# Point mutations in an antibody Fv directed at an HP domain

The starting design was an antibody Fv modelled against a largely helical site on an HP domain-containing protein from Amniota. All structures and outcomes described here were computed, not measured.

Target: DTEVSNQITLVEDVLAKLCKTIYLLADLLARPLPEGVDPLKLEIYLTDEDFEFALDMTRKEYNALPSWKQVNLKKTGGLF

Starting design: VH: EVQLEQSGAELMKPGASVKISCKATGYPLTRANLEWIKQRPGHSLEWIGEIIPNTGDTYYNEKVKGKVTFTADASSNTAYMQLSSLTSEDSAVYYCARDTLAFDYWGQGTTLTVSS VL: DIELTQSPATLSVTPGDSVSLSCRASQSVYEVLHWYQQKSHESPRLLIKYASTRASGIPSRFSGSGSGTDFTLSINSVETEDFGVYFCQQNQSMPITFGGGTKLDIK

A model of the two together, with the target as the first chain:
Amino acid sequence: DTEVSNQITLVEDVLAKLCKTIYLLADLLARPLPEGVDPLKLEIYLTDEDFEFALDMTRKEYNALPSWKQVNLKKTGGLF
Amino acid sequence: EVQLEQSGAELMKPGASVKISCKATGYPLTRANLEWIKQRPGHSLEWIGEIIPNTGDTYYNEKVKGKVTFTADASSNTAYMQLSSLTSEDSAVYYCARDTLAFDYWGQGTTLTVSS
Amino acid sequence: DIELTQSPATLSVTPGDSVSLSCRASQSVYEVLHWYQQKSHESPRLLIKYASTRASGIPSRFSGSGSGTDFTLSINSVETEDFGVYFCQQNQSMPITFGGGTKLDIK
């Protein structure tokens, strides 16, 4: 849905300008990690599209899960 | 078309060990977590544990301590559950299931009968 | 361990009836509760995830509601293919646990 995708993109742009940079999924899967990233929270640096590709769920669905399950899913996605 | 194909029924004697396989088709096994579930006749579903095939990490229900070992082989896209020291309590249907948000695909089940 | 209690144990209905199945958790599982259907001699099938979201391919006559400790699966206008056993499952805390099931029988 183009309208929903545009809203998500705008929020991501604002967050990137305020606190942190958006990174390519490939950069977050590779080692060494980009300078300045929090290795315990790699998923916050992804676009929603790359997030869904890596974890096979939306960010909203993931955020509703308990911490132990979030960690296990990131292990599967290579983002731990 | 994701499918989980399990190995066939087993008839075993007490004290033996058995290895049940779960072959994934339609996705790389390393792209999702895999759960194992036991269902005894007349009982509900009992979670045995989880393997994360990408890392090899395993998590077992405390109730199966020392009974069960999970493995995964990425080259054959197949996961395995080994049950040891079999007793009649181990007679059940065993399922593997793919876990994402929920258990969205299940294997067809493997019936294990341990004759007393 | 989080205990899930399903009621009733058996529910006898005529096709066309609407029914509600209850699942109660011994402590809050927030919305991390799922529903499965198991027909005779089949493996379980995912119906509802996250308390209320239908899985792909599940007819709209199935719906789920609730949060915290009290959850309901509703089937509007039961069809003959709906008879079987329904299980709730929490995925909030390890060990993952299932309810005892509700058997939906033809009256």
């Amino acid at each position: 849905d183009t309208e929903v995708s545009n809203q998500i993109t705008l929020v991501e742009d604002v967050l990137a300008k305020l606190c942190k940079t958006i990174y390519l999924l490939a950069d977050l899967l590779a080692r060494p990690l980009p300078e300045g990233v929090d290795p315990l929270k790699l998923e916050i640096y992804l676009t929603d599209e790359d997030f869904e590709f890596a974890l096979d769920m939306t960010r909203k669905e993931y955020n509703a899960l308990p911490s132990w399950k979030q960690v296990n899913l990131k292990k599967t996605g290579g983002l731990f | 078309e994701v499918q989980l194909e399990q190995s066939g029924a087993e008839l075993m004697k007490p004290g033996a060990s058995v290895k049940i396989s779960c072959k994934a088709t339609g996705y790389p096994l390393t792209r999702a977590n895999l759960e194992w579930i036991k269902q005894r006749p007349g009982h509900s579903l009992e979670w045995i544990g989880e393997i994360i095939p990408n890392t090899g990490d395993t998590y077992y229900n405390e109730k199966v301590k020392g009974k069960v070992t999970f493995t995964a082989d990425a080259s054959s896209n197949t996961a395995y559950m080994q049950l040891s020291s079999l007793t009649s309590e181990d007679s059940a249907v065993y399922y593997c299931a793919r876990d994402t948000l929920a258990f969205d695909y299940w294997g067809q089940g493997t019936t294990l009968t341990v004759s007393s | 361990d989080i205990e899930l209690t399903q009621s009733p144990a058996t529910l006898s209905v005529t096709p066309g009836d609407s029914v509600s199945l209850s699942c109660r958790a011994s402590q809050s599982v927030y919305e991390v509760l799922h529903w499965y259907q198991q027909k005779s001699h089949e493996s379980p099938r995912l119906l509802i995830k996250y308390a209320s979201t239908r899985a792909s391919g599940i007819p709209s006559r199935f719906s789920g509601s609730g949060s915290g400790t009290d959850f309901t699966l509703s089937i509007n206008s039961v069809e003959t293919e709906d008879f079987g056993v329904y299980f709730c499952q929490q995925n909030q805390s390890m060990p993952i646990t299932f309810g005892g099931g509700t058997k939906l029988d033809i009256k």

Residues are numbered sequentially along each chain. Antibody residues are marked VH or VL, and all others belong to the target.

The Fv lay along the helix running from Trp68 to Thr76. CDR-H1 and CDR-H2 covered Asn72, Lys75 and Thr76, CDR-H3 met Lys69, Met57 and Glu61, and the VL loops contacted Leu65, Pro66 and Trp68. Each variant was compared with the reference, the best design up to that point.

## 1. VL S93P

VL Ser93, in CDR-L3, only grazed Trp68. Given S93P, the model expected greatly diminished binding. The variant could not be placed reliably on the target. Proline restricts the backbone and may have distorted the loop that cradled Trp68.

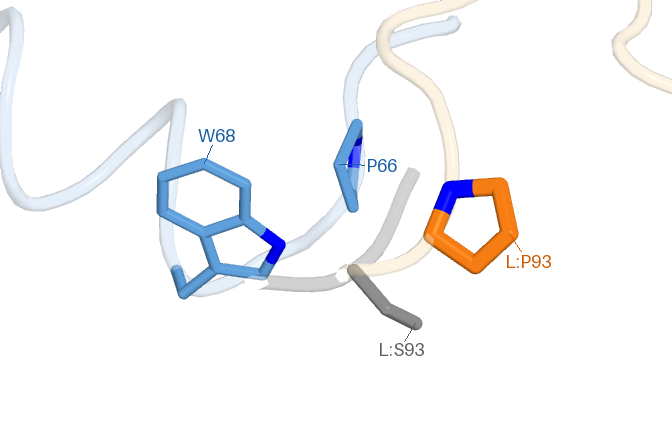
VL S93P near target Pro66 and Trp68, with the old side chain gray, the new one orange and target residues blue. Dashes in these pictures mark polar contacts in a single prediction; the text follows the consensus of the predictions, so the two can differ.

## 2. VH I52T

VH Ile52, in CDR-H2, rested against Asn72, Lys75 and Thr76. When I52T was applied, predicted binding weakened sharply. No dependable pose emerged, perhaps because the smaller, more polar threonine covered this helix face poorly.

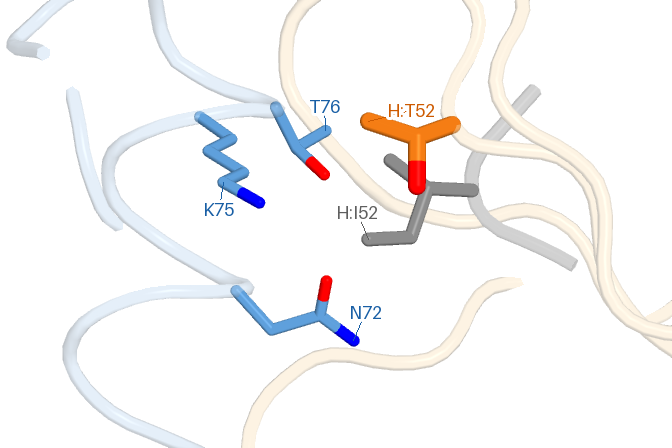
VH I52T with target Asn72, Lys75 and Thr76.

## 3. VH N33Y

VH Asn33, in CDR-H1, hydrogen-bonded to Thr76. Predicted binding after N33Y was far worse than that of the reference. The binding mode became uncertain, possibly because the aromatic ring was too bulky to fit against the helix.

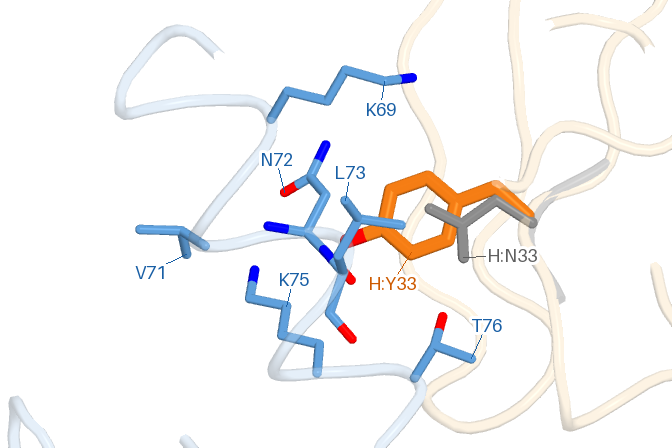
VH N33Y laid onto the reference pose, with target Lys69, Val71, Asn72, Leu73, Lys75 and Thr76.

## 4. VH T100S

VH Thr100, in CDR-H3, hydrogen-bonded to Lys69 through its backbone. Given T100S, the model expected essentially unaltered binding. Serine kept that bond, suggesting that the threonine methyl group was dispensable. Elsewhere, VL Tyr50 exchanged its packing against Leu65 for a hydrogen bond to the Ala64 backbone. The mutation was not retained.

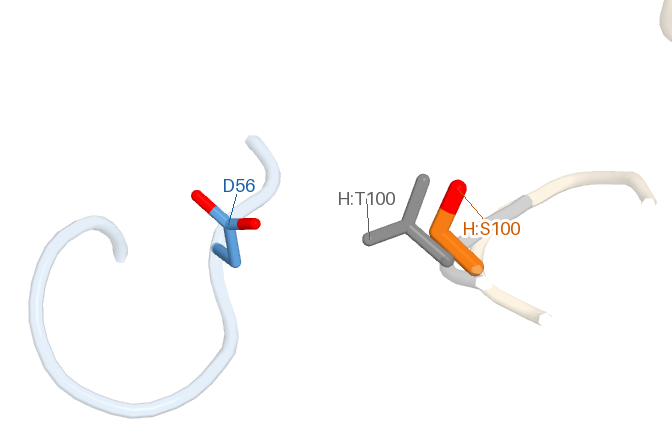
VH T100S with target Asp56.

## 5. VH I52V

This variant shortened VH Ile52, which lay against Asn72, Lys75 and Thr76, to valine. With I52V applied, computed binding fell steeply, and no convincing complex was obtained. Valine is also nonpolar and branched, so side-chain reach appeared to matter.

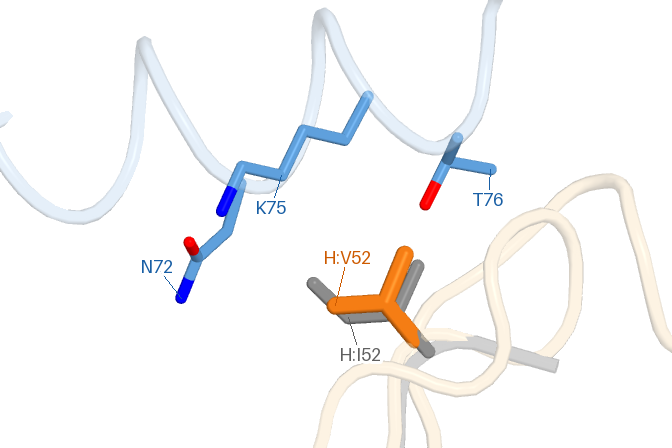
VH I52V with target Asn72, Lys75 and Thr76.

## 6. VL I96K

VL Ile96, in CDR-L3, sat against Trp68. Modelled binding after I96K was much poorer than that of the reference. The model found no trustworthy placement. Lysine probably brought an unfavorable positive charge into a nonpolar contact close to Lys69.

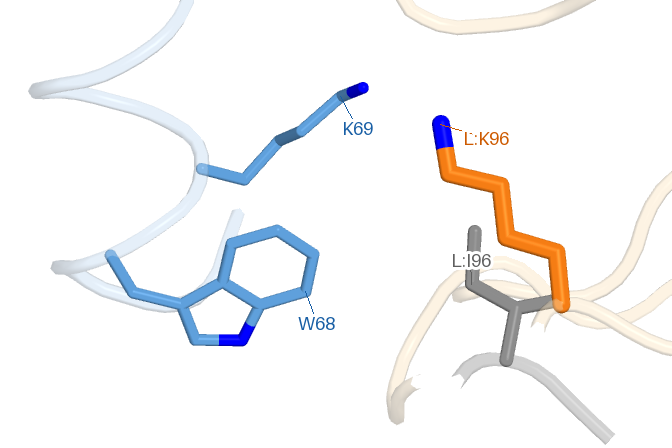
VL I96K with target Trp68 and Lys69.

## 7. VL N91I

VL Asn91, in CDR-L3, made only marginal contact with Pro66, Trp68 and Lys69. Given N91I, the model expected greatly improved binding. VL Ile91 nestled against Lys69 and hydrogen-bonded to Trp68 through its own backbone. A nonpolar side chain likely suited the aliphatic stem of the lysine better than an amide did. This variant became the reference.

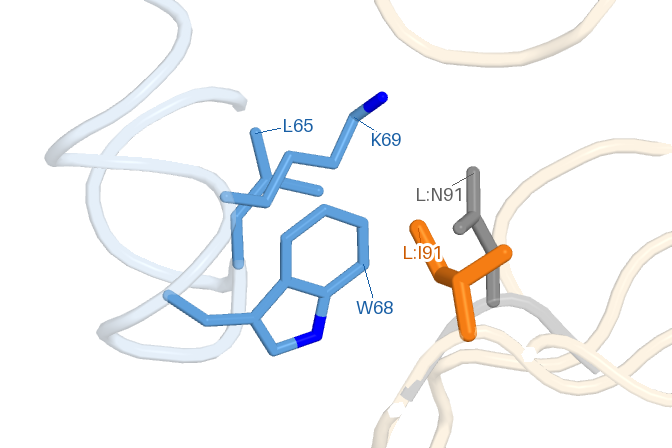
VL N91I with target Leu65, Trp68 and Lys69.

## 8. VH A32H

VH Ala32, in CDR-H1, just brushed Thr76. When A32H was applied, predicted binding stayed about the same. The histidine leaned against Asp56 and hydrogen-bonded to it, while VH Asn54 lost its packing against Thr76. Gain and loss may have cancelled, and alanine was kept.

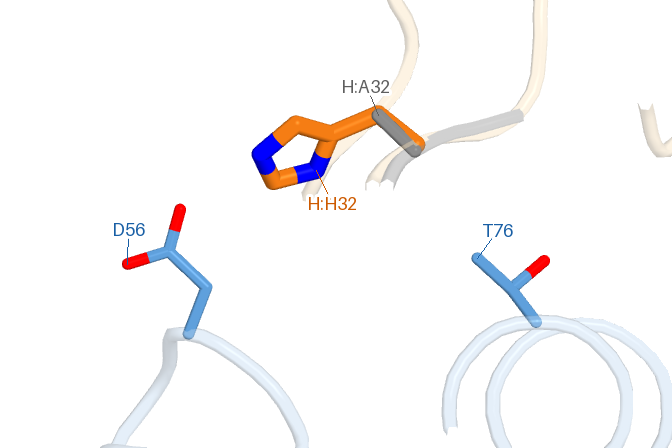
VH A32H with target Asp56 and Thr76.

## 9. VH I52D

Aspartate replaced VH Ile52 at its contact with Asn72, Lys75 and Thr76. Predicted binding after I52D fell far below that of the reference, and the pose was unresolved. Any attraction to Lys75 apparently failed to compensate for the lost nonpolar bulk.

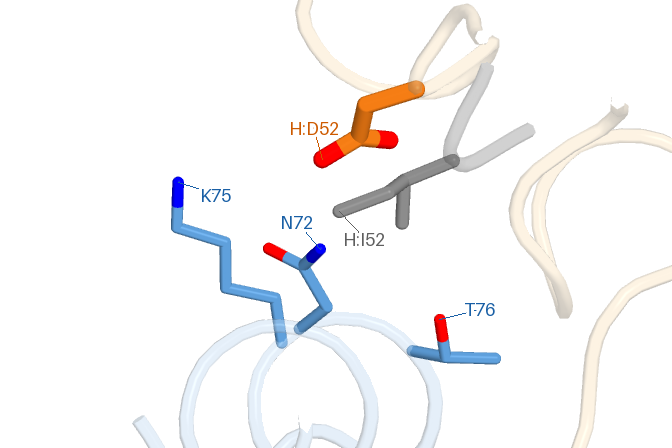
VH I52D with target Asn72, Lys75 and Thr76.

## 10. VH T55E

VH Thr55, in CDR-H2, abutted Lys75 and Phe80. Given T55E, the model expected diminished binding. Glutamate touched the same residues without forming a salt bridge to Lys75. The contacts did not explain the decline, although an unpaired charge beside Phe80 may have been costly.

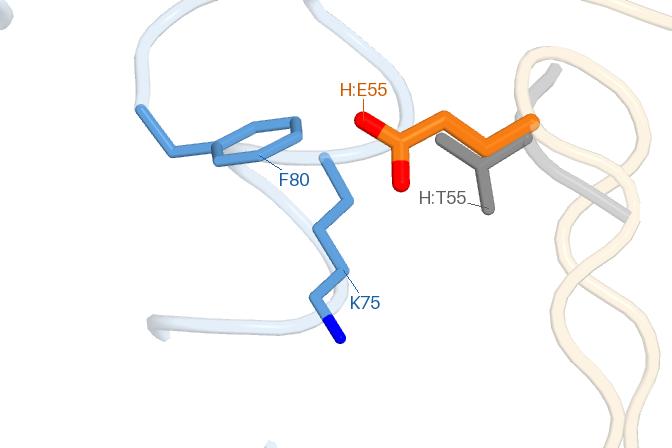
VH T55E with target Lys75 and Phe80.

## 11. VH N54H

VH Asn54, in CDR-H2, hydrogen-bonded to the backbone of Lys75 and Thr76 and also lay against Thr76. With N54H applied, computed binding was largely unchanged. Histidine kept the packing but not the hydrogen bonds, which thus seemed replaceable. The reference stood.

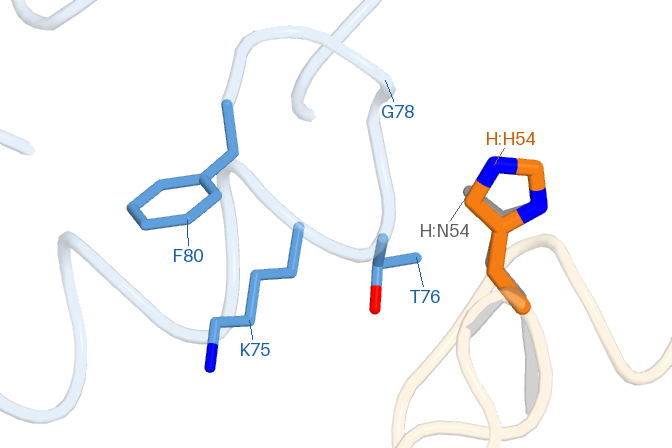
VH N54H with target Lys75, Thr76, Gly78 and Phe80.

## 12. VH N33G

This mutation removed the VH Asn33 side chain, which hydrogen-bonded to Thr76. Predicted binding after N33G was on par with that of the reference. Glycine scarcely reached Thr76, implying that the hydrogen bond had brought little net benefit. The mutation was not carried forward.

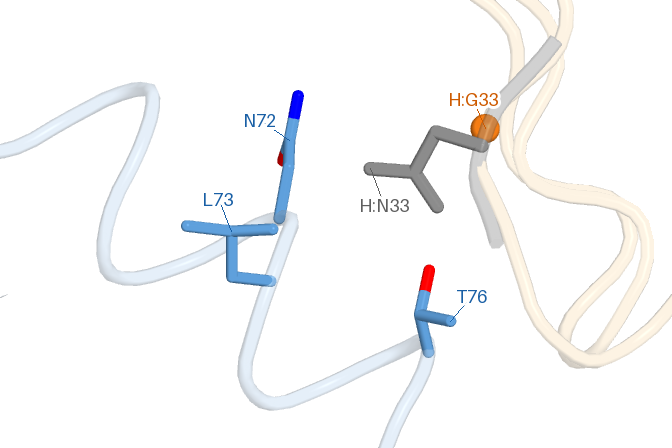
VH N33G with target Asn72, Leu73 and Thr76.

## 13. VH D57G

VH Asp57, in CDR-H2, formed a salt bridge with Lys75. Given D57G, the model expected severely reduced binding. It settled on no reliable arrangement of the complex. Loss of the charge pair was the likely cause, though glycine may also have loosened the loop.

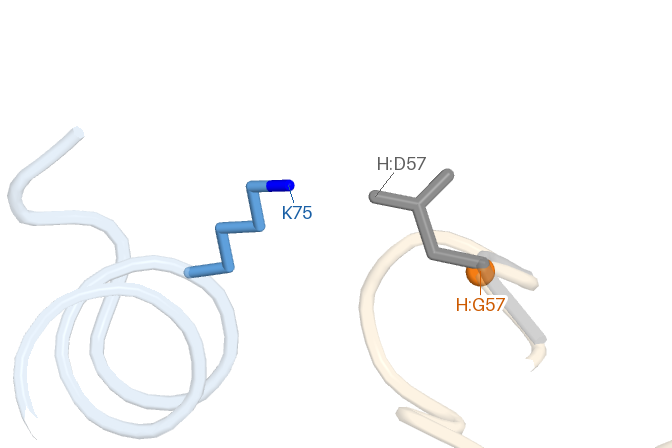
VH D57G with target Lys75.

## 14. VH I52A

VH Ile52, which spanned Asn72, Lys75 and Thr76, was cut back to a methyl group. When I52A was applied, predicted binding weakened drastically, with no credible pose. Like threonine, valine and aspartate, alanine was presumably too small to fill the space.

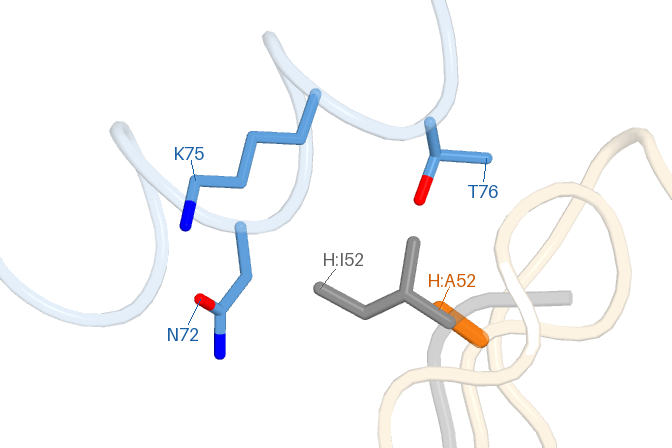
VH I52A with target Asn72, Lys75 and Thr76.

## 15. VH N33L

Leucine replaced VH Asn33, the hydrogen-bond partner of Thr76. Modelled binding after N33L was better than that of the reference. VH Leu33 fitted against Lys69, Asn72, Leu73 and Thr76, and the VH Leu101 backbone gained a hydrogen bond to Lys69. VH Asn54 lost its contacts with Thr76, and VL Gln92 lost its backbone hydrogen bond to Trp68.

Leucine appeared to fill a space that glycine left empty and tyrosine overcrowded, and this packing seemed to outweigh the losses. The variant, which also carried VL N91I, became the reference.

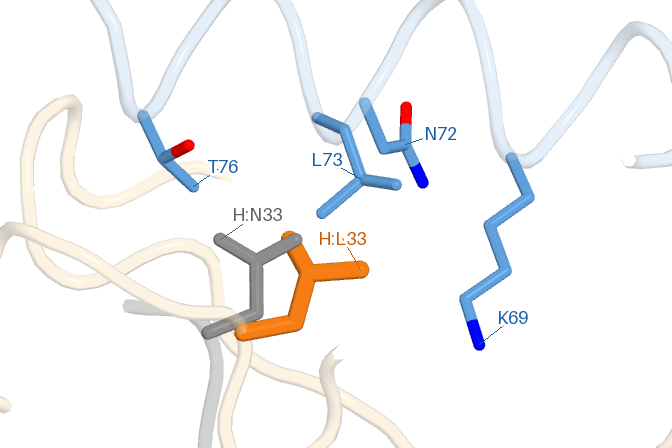
VH N33L with target Lys69, Asn72, Leu73 and Thr76.

## 16. VH N54R

In the new reference, VH Asn54 hydrogen-bonded to the Lys75 backbone. Given N54R, the model expected much the same binding. Arginine gave up that bond and lay against Thr76, while VH Thr55 lost contact with Phe80. As with histidine, the position appeared tolerant, and asparagine was kept.

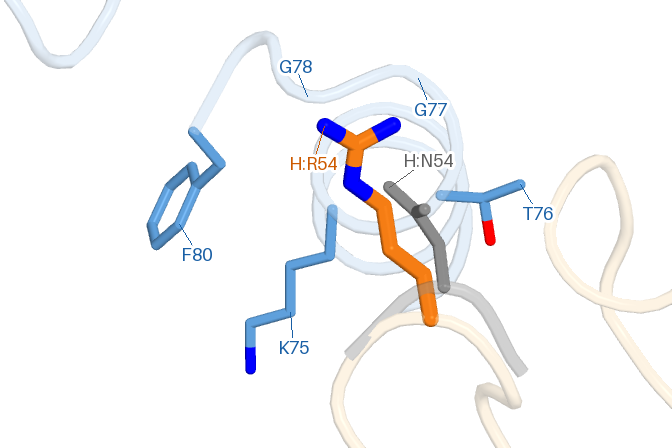
VH N54R with target Lys75, Thr76, Gly77, Gly78 and Phe80.

## Final design and what the target favors

The best design combined VH N33L + VL N91I. Its predicted binding was far better than that of the starting design, and its interface was modelled with moderate confidence.

Final design: VH: EVQLEQSGAELMKPGASVKISCKATGYPLTRALLEWIKQRPGHSLEWIGEIIPNTGDTYYNEKVKGKVTFTADASSNTAYMQLSSLTSEDSAVYYCARDTLAFDYWGQGTTLTVSS VL: DIELTQSPATLSVTPGDSVSLSCRASQSVYEVLHWYQQKSHESPRLLIKYASTRASGIPSRFSGSGSGTDFTLSINSVETEDFGVYFCQQIQSMPITFGGGTKLDIK

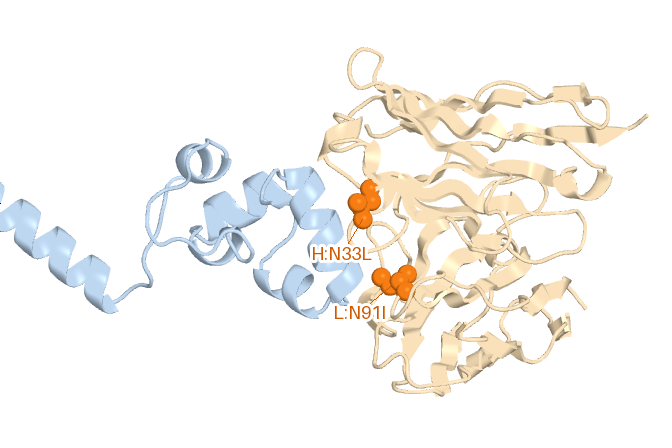
The final complex, with the target pale blue, the Fv pale orange and side chains differing from the start as orange spheres.

The predictions favored well-fitted aliphatic side chains along the helix from Trp68 to Thr76. These were leucine at VH 33 against Lys69, Asn72, Leu73 and Thr76, and isoleucine at VH 52 against Asn72 and Lys75, at VL 91 against Lys69, and at VL 96 against Trp68. They also favored keeping VH Asp57 paired with Lys75.

Other contacts in the final model were not tested by mutation. They included salt bridges from VH Asp99 to Lys69 and VH Arg31 to Asp56, hydrogen bonds from VH Glu50 and VH Tyr59 to Asn72, and packing by VH Leu101, VL Val32, VL Tyr50 and VL Met94. The substitutions tried at VH 32, 54 and 100 made little predicted difference.

The predictions disfavored a smaller side chain at VH 52, tyrosine at VH 33, glutamate at VH 55, glycine at VH 57, proline at VL 93 and lysine at VL 96. Overall, they favored close nonpolar packing against the helix, with acidic partners maintained for its lysines.